Designing a minibinder against LptC

The starting design is a 68-residue minibinder that sits against the strands of its target, the LPS export ABC transporter periplasmic protein LptC from Chlorobiales.

Target sequence: MKKTPFALLLLVFSTTFFACSSKDSRPKIQTTYIGDNAPVQETWNAEVTFSDSGRVKAILHIKHSAQYRRRNLDEREIDGGFRVDFYNRQGEFTTVLTAERAKIHPSNDMEAFENVVITSNDSTIVRTDYMKWSHNEQKISSNKFVTITKPNEVLRGYGFESDQNMKHYRIFRASGETTIEDDTK

Starting design: MIIDDDDGKKRAEFKAGDKTIIFELDGNNLYFYVESDDDDNDLDAYYDDDDNALYLNLDDYQFRIKFL

A model of the two together, with the target as the first chain:
Amino acid sequence: MKKTPFALLLLVFSTTFFACSSKDSRPKIQTTYIGDNAPVQETWNAEVTFSDSGRVKAILHIKHSAQYRRRNLDEREIDGGFRVDFYNRQGEFTTVLTAERAKIHPSNDMEAFENVVITSNDSTIVRTDYMKWSHNEQKISSNKFVTITKPNEVLRGYGFESDQNMKHYRIFRASGETTIEDDTK
Amino acid sequence: MIIDDDDGKKRAEFKAGDKTIIFELDGNNLYFYVESDDDDNDLDAYYDDDDNALYLNLDDYQFRIKFL
């Protein structure tokens, strides 16, 4: 076999390999066209580093990612679980986000779905079923029920907004509890 | 402001129109929430790390819970 244009057949040879010693047929090379419902690219077990001015801002760990072109829009979807490690301007780890699924929009806004957990290095834990990151505002938010847990307090509400480092956050329709330390002996 | 306790539990109520902000102290646990006739809770909680404090806002009321 002196023709190994098989880079061309990455997808095709994987599918047609066992069957496809017959795939030499062809014309069917163009069978990789599958309308809007097929991904144009897939990635497994990926690690993506986001940097700004040479400083790492975040490291994304993905089980599975697929890029789709739908109605002339590129959309990226993540499933099977993912993790994002966030770093401050000093290069120090600050926060971890985990969830089951995500969507990355052409605007670079990101949405996380299902079992969203954000854990900061000061032991603050945020739990919700939905979280959005706004690229332009560099803020995270949710319109769902959110619980914020610290060692001695719990906040609950419907709606949440925060900077990425959770140094300033707001929770709406709030309730909660805190443990008060007795100052006396 | 504080509505009397029994057996070491204390409760304070602050009226804000048709809503009431409730603080309950049970032992060392402070609880806060809103009661209203129509189940409408507009209480905002804002945390500021620089102040190490939680600000609770409802209508014209603002409360501050300062942490150690």

The binder's fourth strand and a neighbouring loop make backbone hydrogen bonds to the target's Gly176, Thr178 and Ile180. Its fifth strand and flanking loops do the same along the target stretch from Lys167 to Ala174. The binder's Phe32 and Leu54 rest against the target's Leu155.

Each reported effect on binding comes from calculation on a modelled structure, with nothing measured in an experiment. Every trial makes a swap in the reference, which is the best design so far and initially the starting design.

Trial 1. What happens with D44F, which puts an aromatic ring on the binder's fifth strand? Prediction: the design ranks worse. Asp44 lies against the target's Phe172, and the new phenylalanine keeps that contact while reaching Arg170. The binder's Leu43 also gains contact with the target's Ala174. These additions do not explain the decline, though an acidic side chain may suit the positive charge of Arg170 better than a ring does. Asp44 stays.

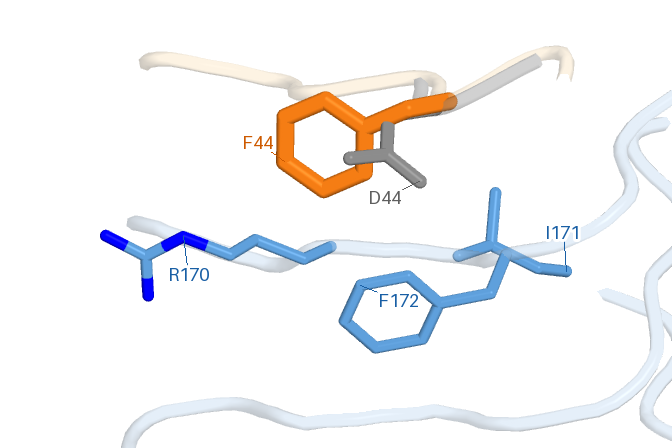
D44F beside the target's Arg170, Ile171 and Phe172, with the old side chain in gray, the new one in orange and target residues in blue. Throughout, dashed lines are the polar contacts of just the one model drawn; only those that persist from model to model count as bonds in the text.

Trial 2. How does L30Y, on the binder's fourth strand, affect the design? Prediction: the swap is expected to reduce affinity sharply. Leu30 makes a backbone hydrogen bond with the target's Thr178 and nestles against Thr178 and Ile180. Tyrosine has the same partners, so the contacts alone give no reason for the loss. A long, rigid ring with a polar tip probably fits this small, largely nonpolar surface poorly. The reference keeps leucine.

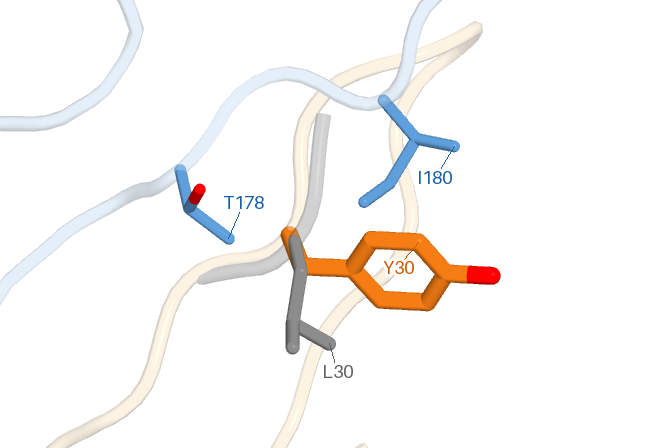
L30Y with the target's Thr178 and Ile180.

Trial 3. What about L30I, which exchanges the same leucine for its isomer? Prediction: it ranks worse, though by less than tyrosine. Isoleucine preserves the backbone bond to the target's Thr178 and the contacts with Thr178 and Ile180, while the binder's Leu43 picks up the target's Ala174. Size and nonpolar character are the same, which suggests that shape matters: isoleucine branches closer to the backbone and may sit less comfortably. Leu30 is retained.

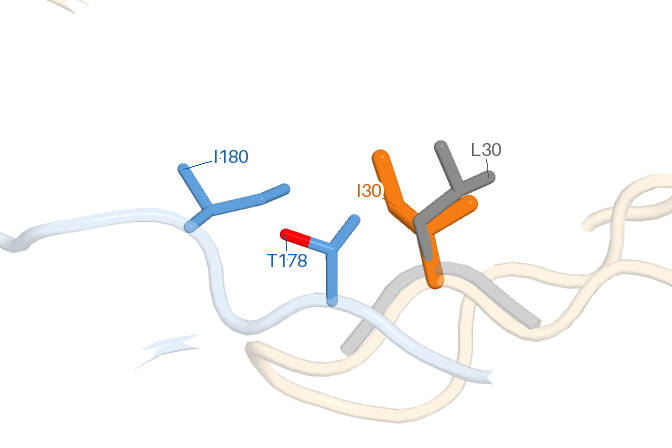
L30I with the target's Thr178 and Ile180.

Trial 4. What does the same exchange do on the binder's third strand, as L25I? Prediction: the design ranks about the same. Leu25 only grazes the target's Ile180, whereas isoleucine settles against it. Two nonpolar side chains make a reasonable pair, but this contact seems too peripheral to matter much. The reference is unchanged.

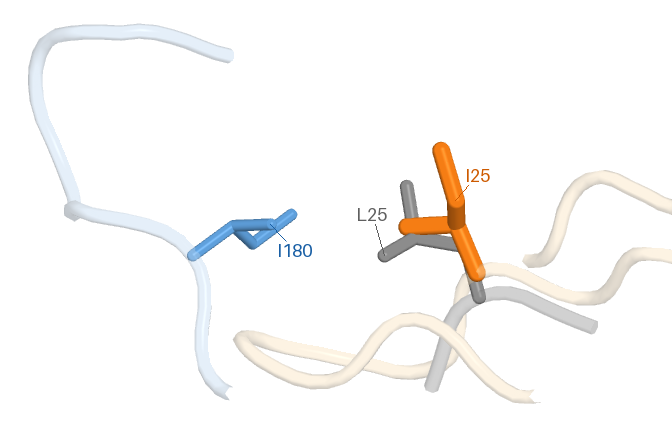
L25I next to the target's Ile180.

Trial 5. How does the design respond to N41T, in the binder loop before the fifth strand? Prediction: binding is greatly reduced in the model. Asn41 hydrogen-bonds to the backbone of the target's Arg173 and Ala174 and also leans against Arg173. Threonine loses those bonds and merely brushes Arg173. Although it is polar too, its shorter side chain probably cannot stand in for an amide that reaches the exposed backbone of this target loop. Asn41 stays.

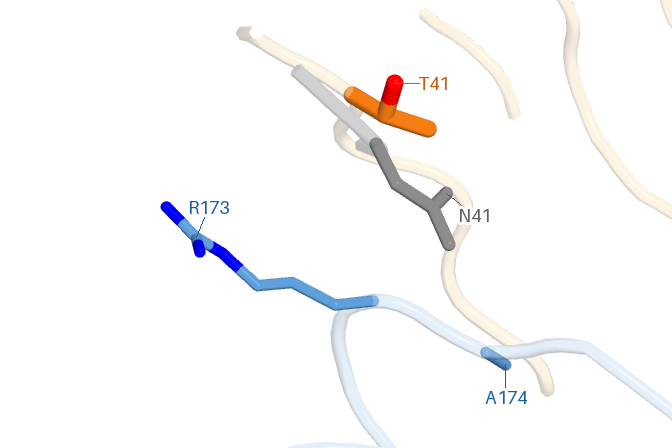
N41T at the target's Arg173 and Ala174.

Trial 6. What follows from D50G, which removes a side chain from the binder's acidic loop after the fifth strand? Prediction: the ranking is essentially unchanged. Asp50 has only a faint contact with the target's His168, and glycine has no consistent target partner. Elsewhere, the binder's Asp48 loses its hydrogen bond to His168 and Leu43 gains contact with the target's Ala174. Either these changes are minor or they offset each other. The swap is not kept.

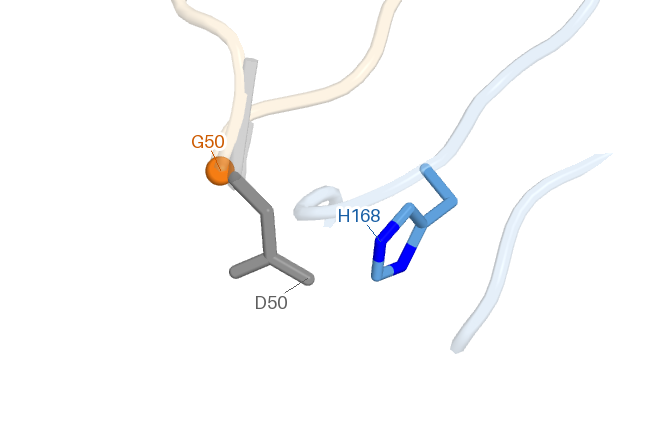
D50G near the target's His168.

Trial 7. And what of D49G, one position earlier in that loop? Prediction: the design ranks better. Asp49 lies against the target's Lys167, forming both a salt bridge and a backbone hydrogen bond with it. Glycine keeps only the backbone bond, and the binder's Asp44 also loses contact with the target's Phe172. Lost contacts do not account for a gain. One possibility is that glycine lets the loop make its backbone bond with less strain, while an exposed salt bridge, competing with water, is worth little. The design with D49G becomes the reference.

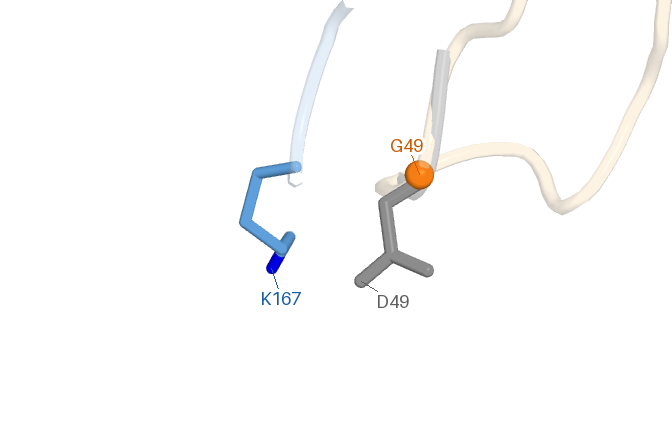
D49G beside the target's Lys167.

Trial 8. How does L30H fare in this reference? Prediction: it ranks far worse. Here the binder's Leu30 rests against the target's Thr178. Histidine keeps the backbone bond to that residue, but its side chain meets Ile180 instead, and the binder's Asp44 regains the target's Phe172. Taken with tyrosine and isoleucine, the result suggests a site that wants leucine's particular nonpolar shape and is especially unsuited to rings with polar atoms. Leu30 remains.

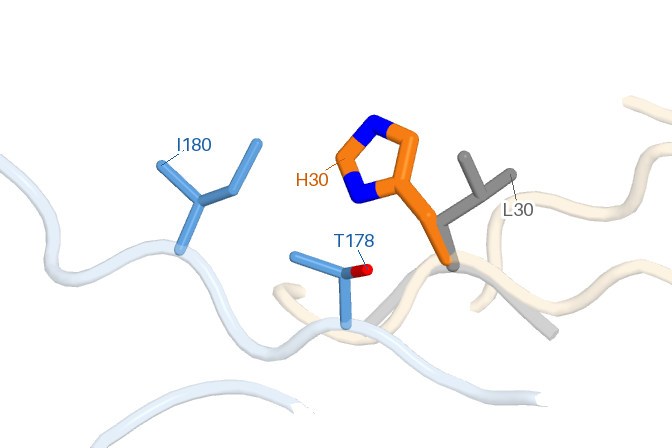
L30H with the target's Thr178 and Ile180.

Trial 9. What is the effect of N28L, in the binder loop leading into the fourth strand? Prediction: modelled affinity holds about steady. Asn28 makes a backbone hydrogen bond with the target's Ile180. Leucine keeps it and adds side-chain contacts with Ile180 and Asp182. The backbone bond, which either residue can supply, may be what counts here, and a nonpolar side chain is an indifferent partner for the charged Asp182. The reference keeps Asn28.

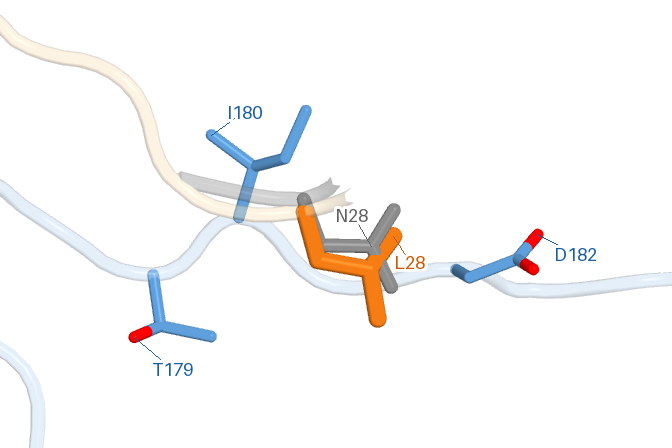
N28L among the target's Thr179, Ile180 and Asp182.

Trial 10. What happens when L68A shortens the binder's last residue? Prediction: the design ranks about level with the reference. Leu68 has no lasting target contact in this reference, and alanine just skims the target's Glu181. A loosely held chain end probably has little to lose when trimmed. The swap is set aside.

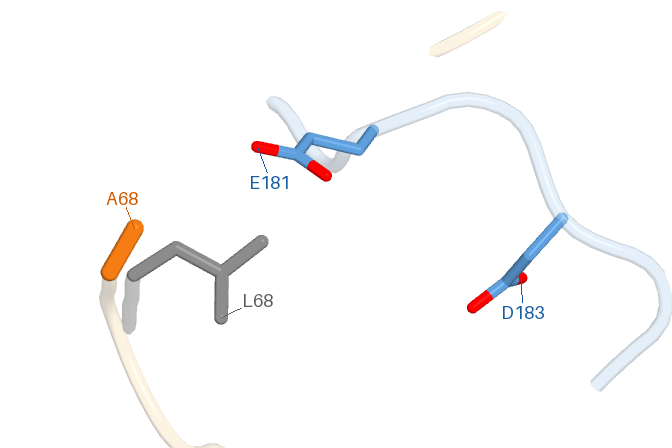
L68A near the target's Glu181 and Asp183.

Trial 11. How about L68E, which places a negative side chain at that same end? Prediction: again, predicted binding is unchanged. Like leucine, glutamate finds no consistent partner on the target. The nearby target residues are acidic, but the side chain can presumably point into solvent and avoid them. Leu68 stays.

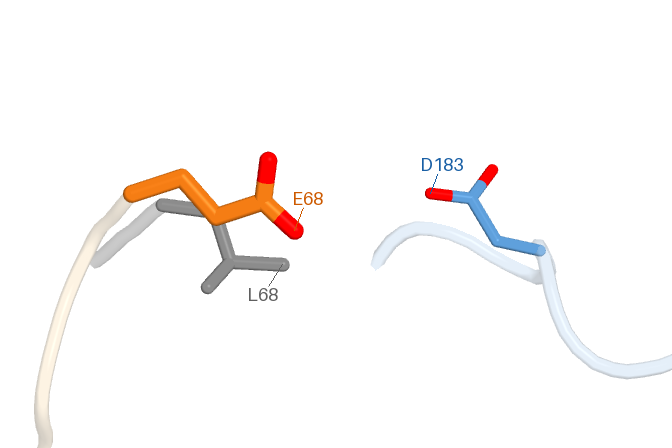
L68E with the target's Asp183.

Trial 12. What does L54F do on the binder's sixth strand? Prediction: it is expected to reduce affinity. Leu54 meets the target's Leu155 in a simple nonpolar pairing. Phenylalanine keeps that contact and extends to Glu153 and Tyr169. Touching more residues need not mean fitting better, and the ring may crowd a space that leucine already fills well. The reference retains Leu54.

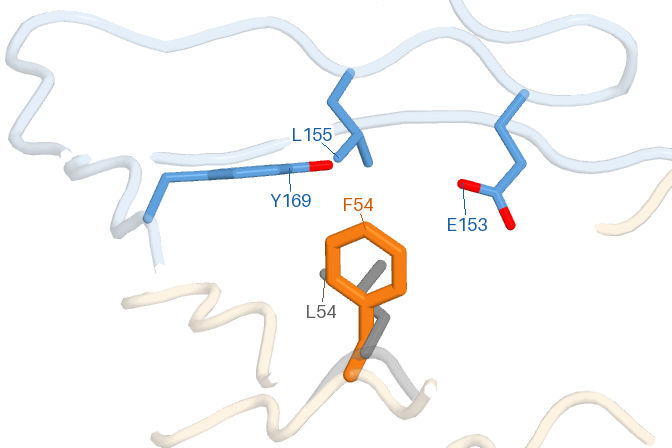
L54F against the target's Glu153, Leu155 and Tyr169.

Trial 13. What does the opposite exchange do near the binder's C-terminus, as F67L? Prediction: the swap is expected to enhance affinity. Phe67 contacts the target's Glu153, while leucine touches both Glu153 and Thr178. The binder's Leu68 now lies against the target's Thr179 and Glu181, and its Tyr47 gains the target's Lys167. The smaller, more flexible side chain may let the end of the binder settle closer to the target. F67L joins D49G in the new reference.

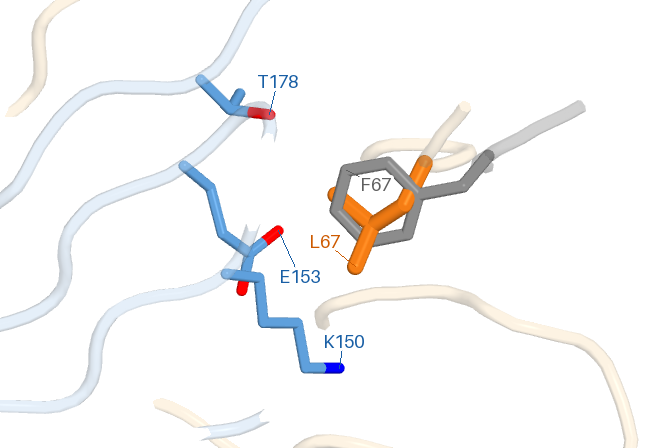
F67L with the target's Lys150, Glu153 and Thr178.

Trial 14. How does Y46E, an aromatic-to-acidic swap on the binder's fifth strand, turn out? Prediction: it ranks about the same. Tyr46 spreads across the target's His168, Tyr169 and Arg170. Glutamate gives up that packing for a salt bridge with Arg170, and the binder's Asp44 touches the target's Phe172 again. Charge pairing appears to compensate roughly for the ring's broad contact. Tyr46 is kept.

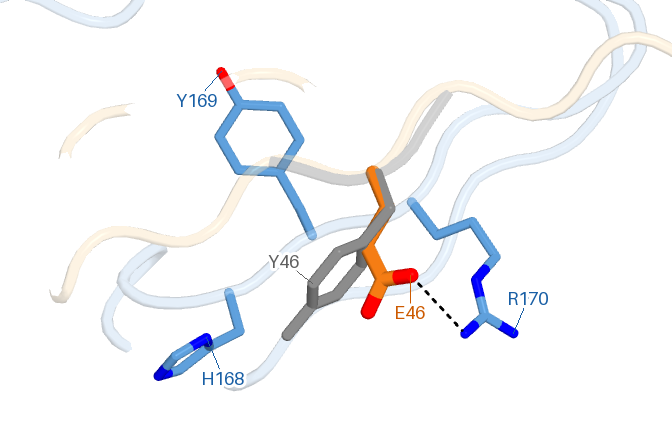
Y46E beside the target's His168, Tyr169 and Arg170.

Trial 15. What does N28L do now that the reference carries F67L? Prediction: there is still no clear change in rank. The binder's Asn28 now touches the target's Asp182 as well as making its backbone bond with Ile180. Leucine keeps both and adds side-chain contact with Ile180. The matching results in both settings support the idea that this position contributes mainly through its backbone. Asn28 stays.

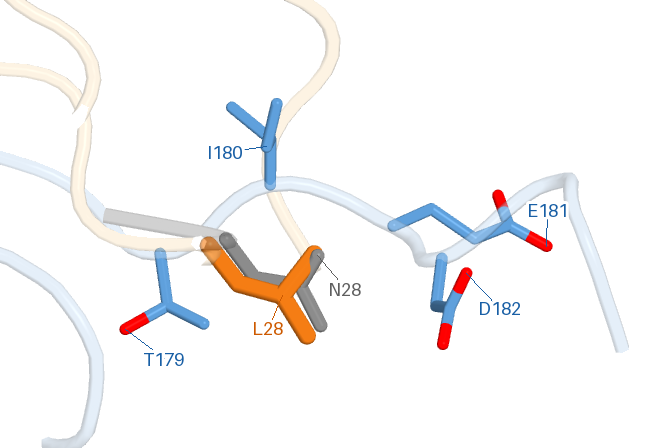
N28L with the target's Thr179, Ile180, Glu181 and Asp182.

Trial 16. What comes of A45V, which enlarges a small residue on the binder's fifth strand? Prediction: computed binding is about unchanged. Ala45 makes a backbone hydrogen bond with the target's Ile171. Valine preserves it and adds nonpolar contacts with Leu155, Ile171 and Ala174, while the binder's Asp44 regains the target's Phe172. There seems to be room for valine, but the contacts do not explain why filling it brings no benefit. The reference keeps Ala45.

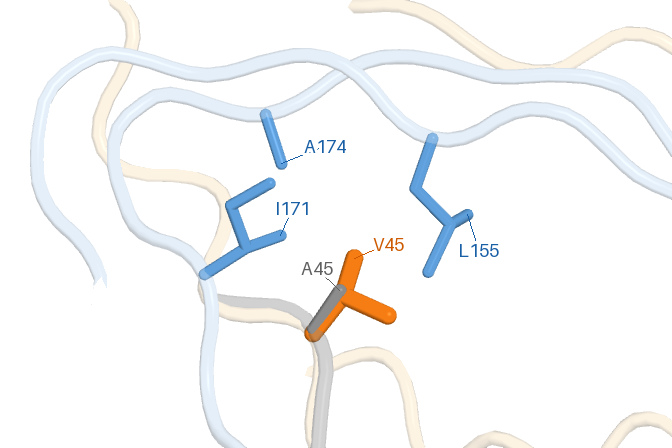
A45V among the target's Leu155, Ile171 and Ala174.

The best design overall is the one from trial 13, carrying D49G and F67L. It ranks far better than the starting design, and its interface is predicted with confidence.

Final design: MIIDDDDGKKRAEFKAGDKTIIFELDGNNLYFYVESDDDDNDLDAYYDGDDNALYLNLDDYQFRIKLL

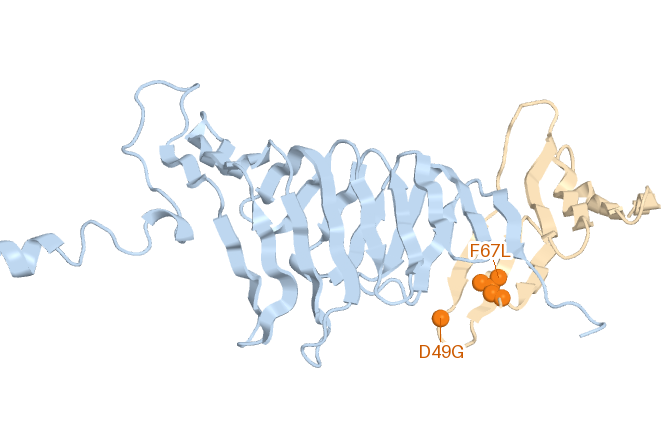
The final complex, with the target in pale blue, the binder in pale orange and the side chains that differ from the start as orange spheres.

For this target, the predictions favor a binder built on backbone pairing. Binder positions 28, 30 and 32 bond to the target's Ile180, Thr178 and Gly176, while positions 43, 45, 47 and 49 follow the target from Ala174 back to Lys167. The binder's Tyr31, Phe32 and Tyr47 add aromatic contacts, though their importance is untested.

Among binder side chains, the clearest predicted preferences are for leucine at 30, against the target's Thr178 and Ile180, and asparagine at 41, whose amide reaches the backbone of the target's Arg173 and Ala174. Leucine is also favored at 54, facing the target's Leu155, and at 67, facing its Glu153 and Thr178. Position 49 does better with glycine than aspartate, and position 44 suits aspartate, which forms a salt bridge with the target's Arg170 in the final model. Binder positions 25, 28, 45, 46, 50 and 68 tolerate the alternatives tried.

The predictions argue against tyrosine, histidine or isoleucine at binder position 30, threonine at 41, and phenylalanine at 44, 54 or 67. Overall, they favor intact hydrogen bonds to the target's backbone and well-fitting, moderately sized side chains over added bulk.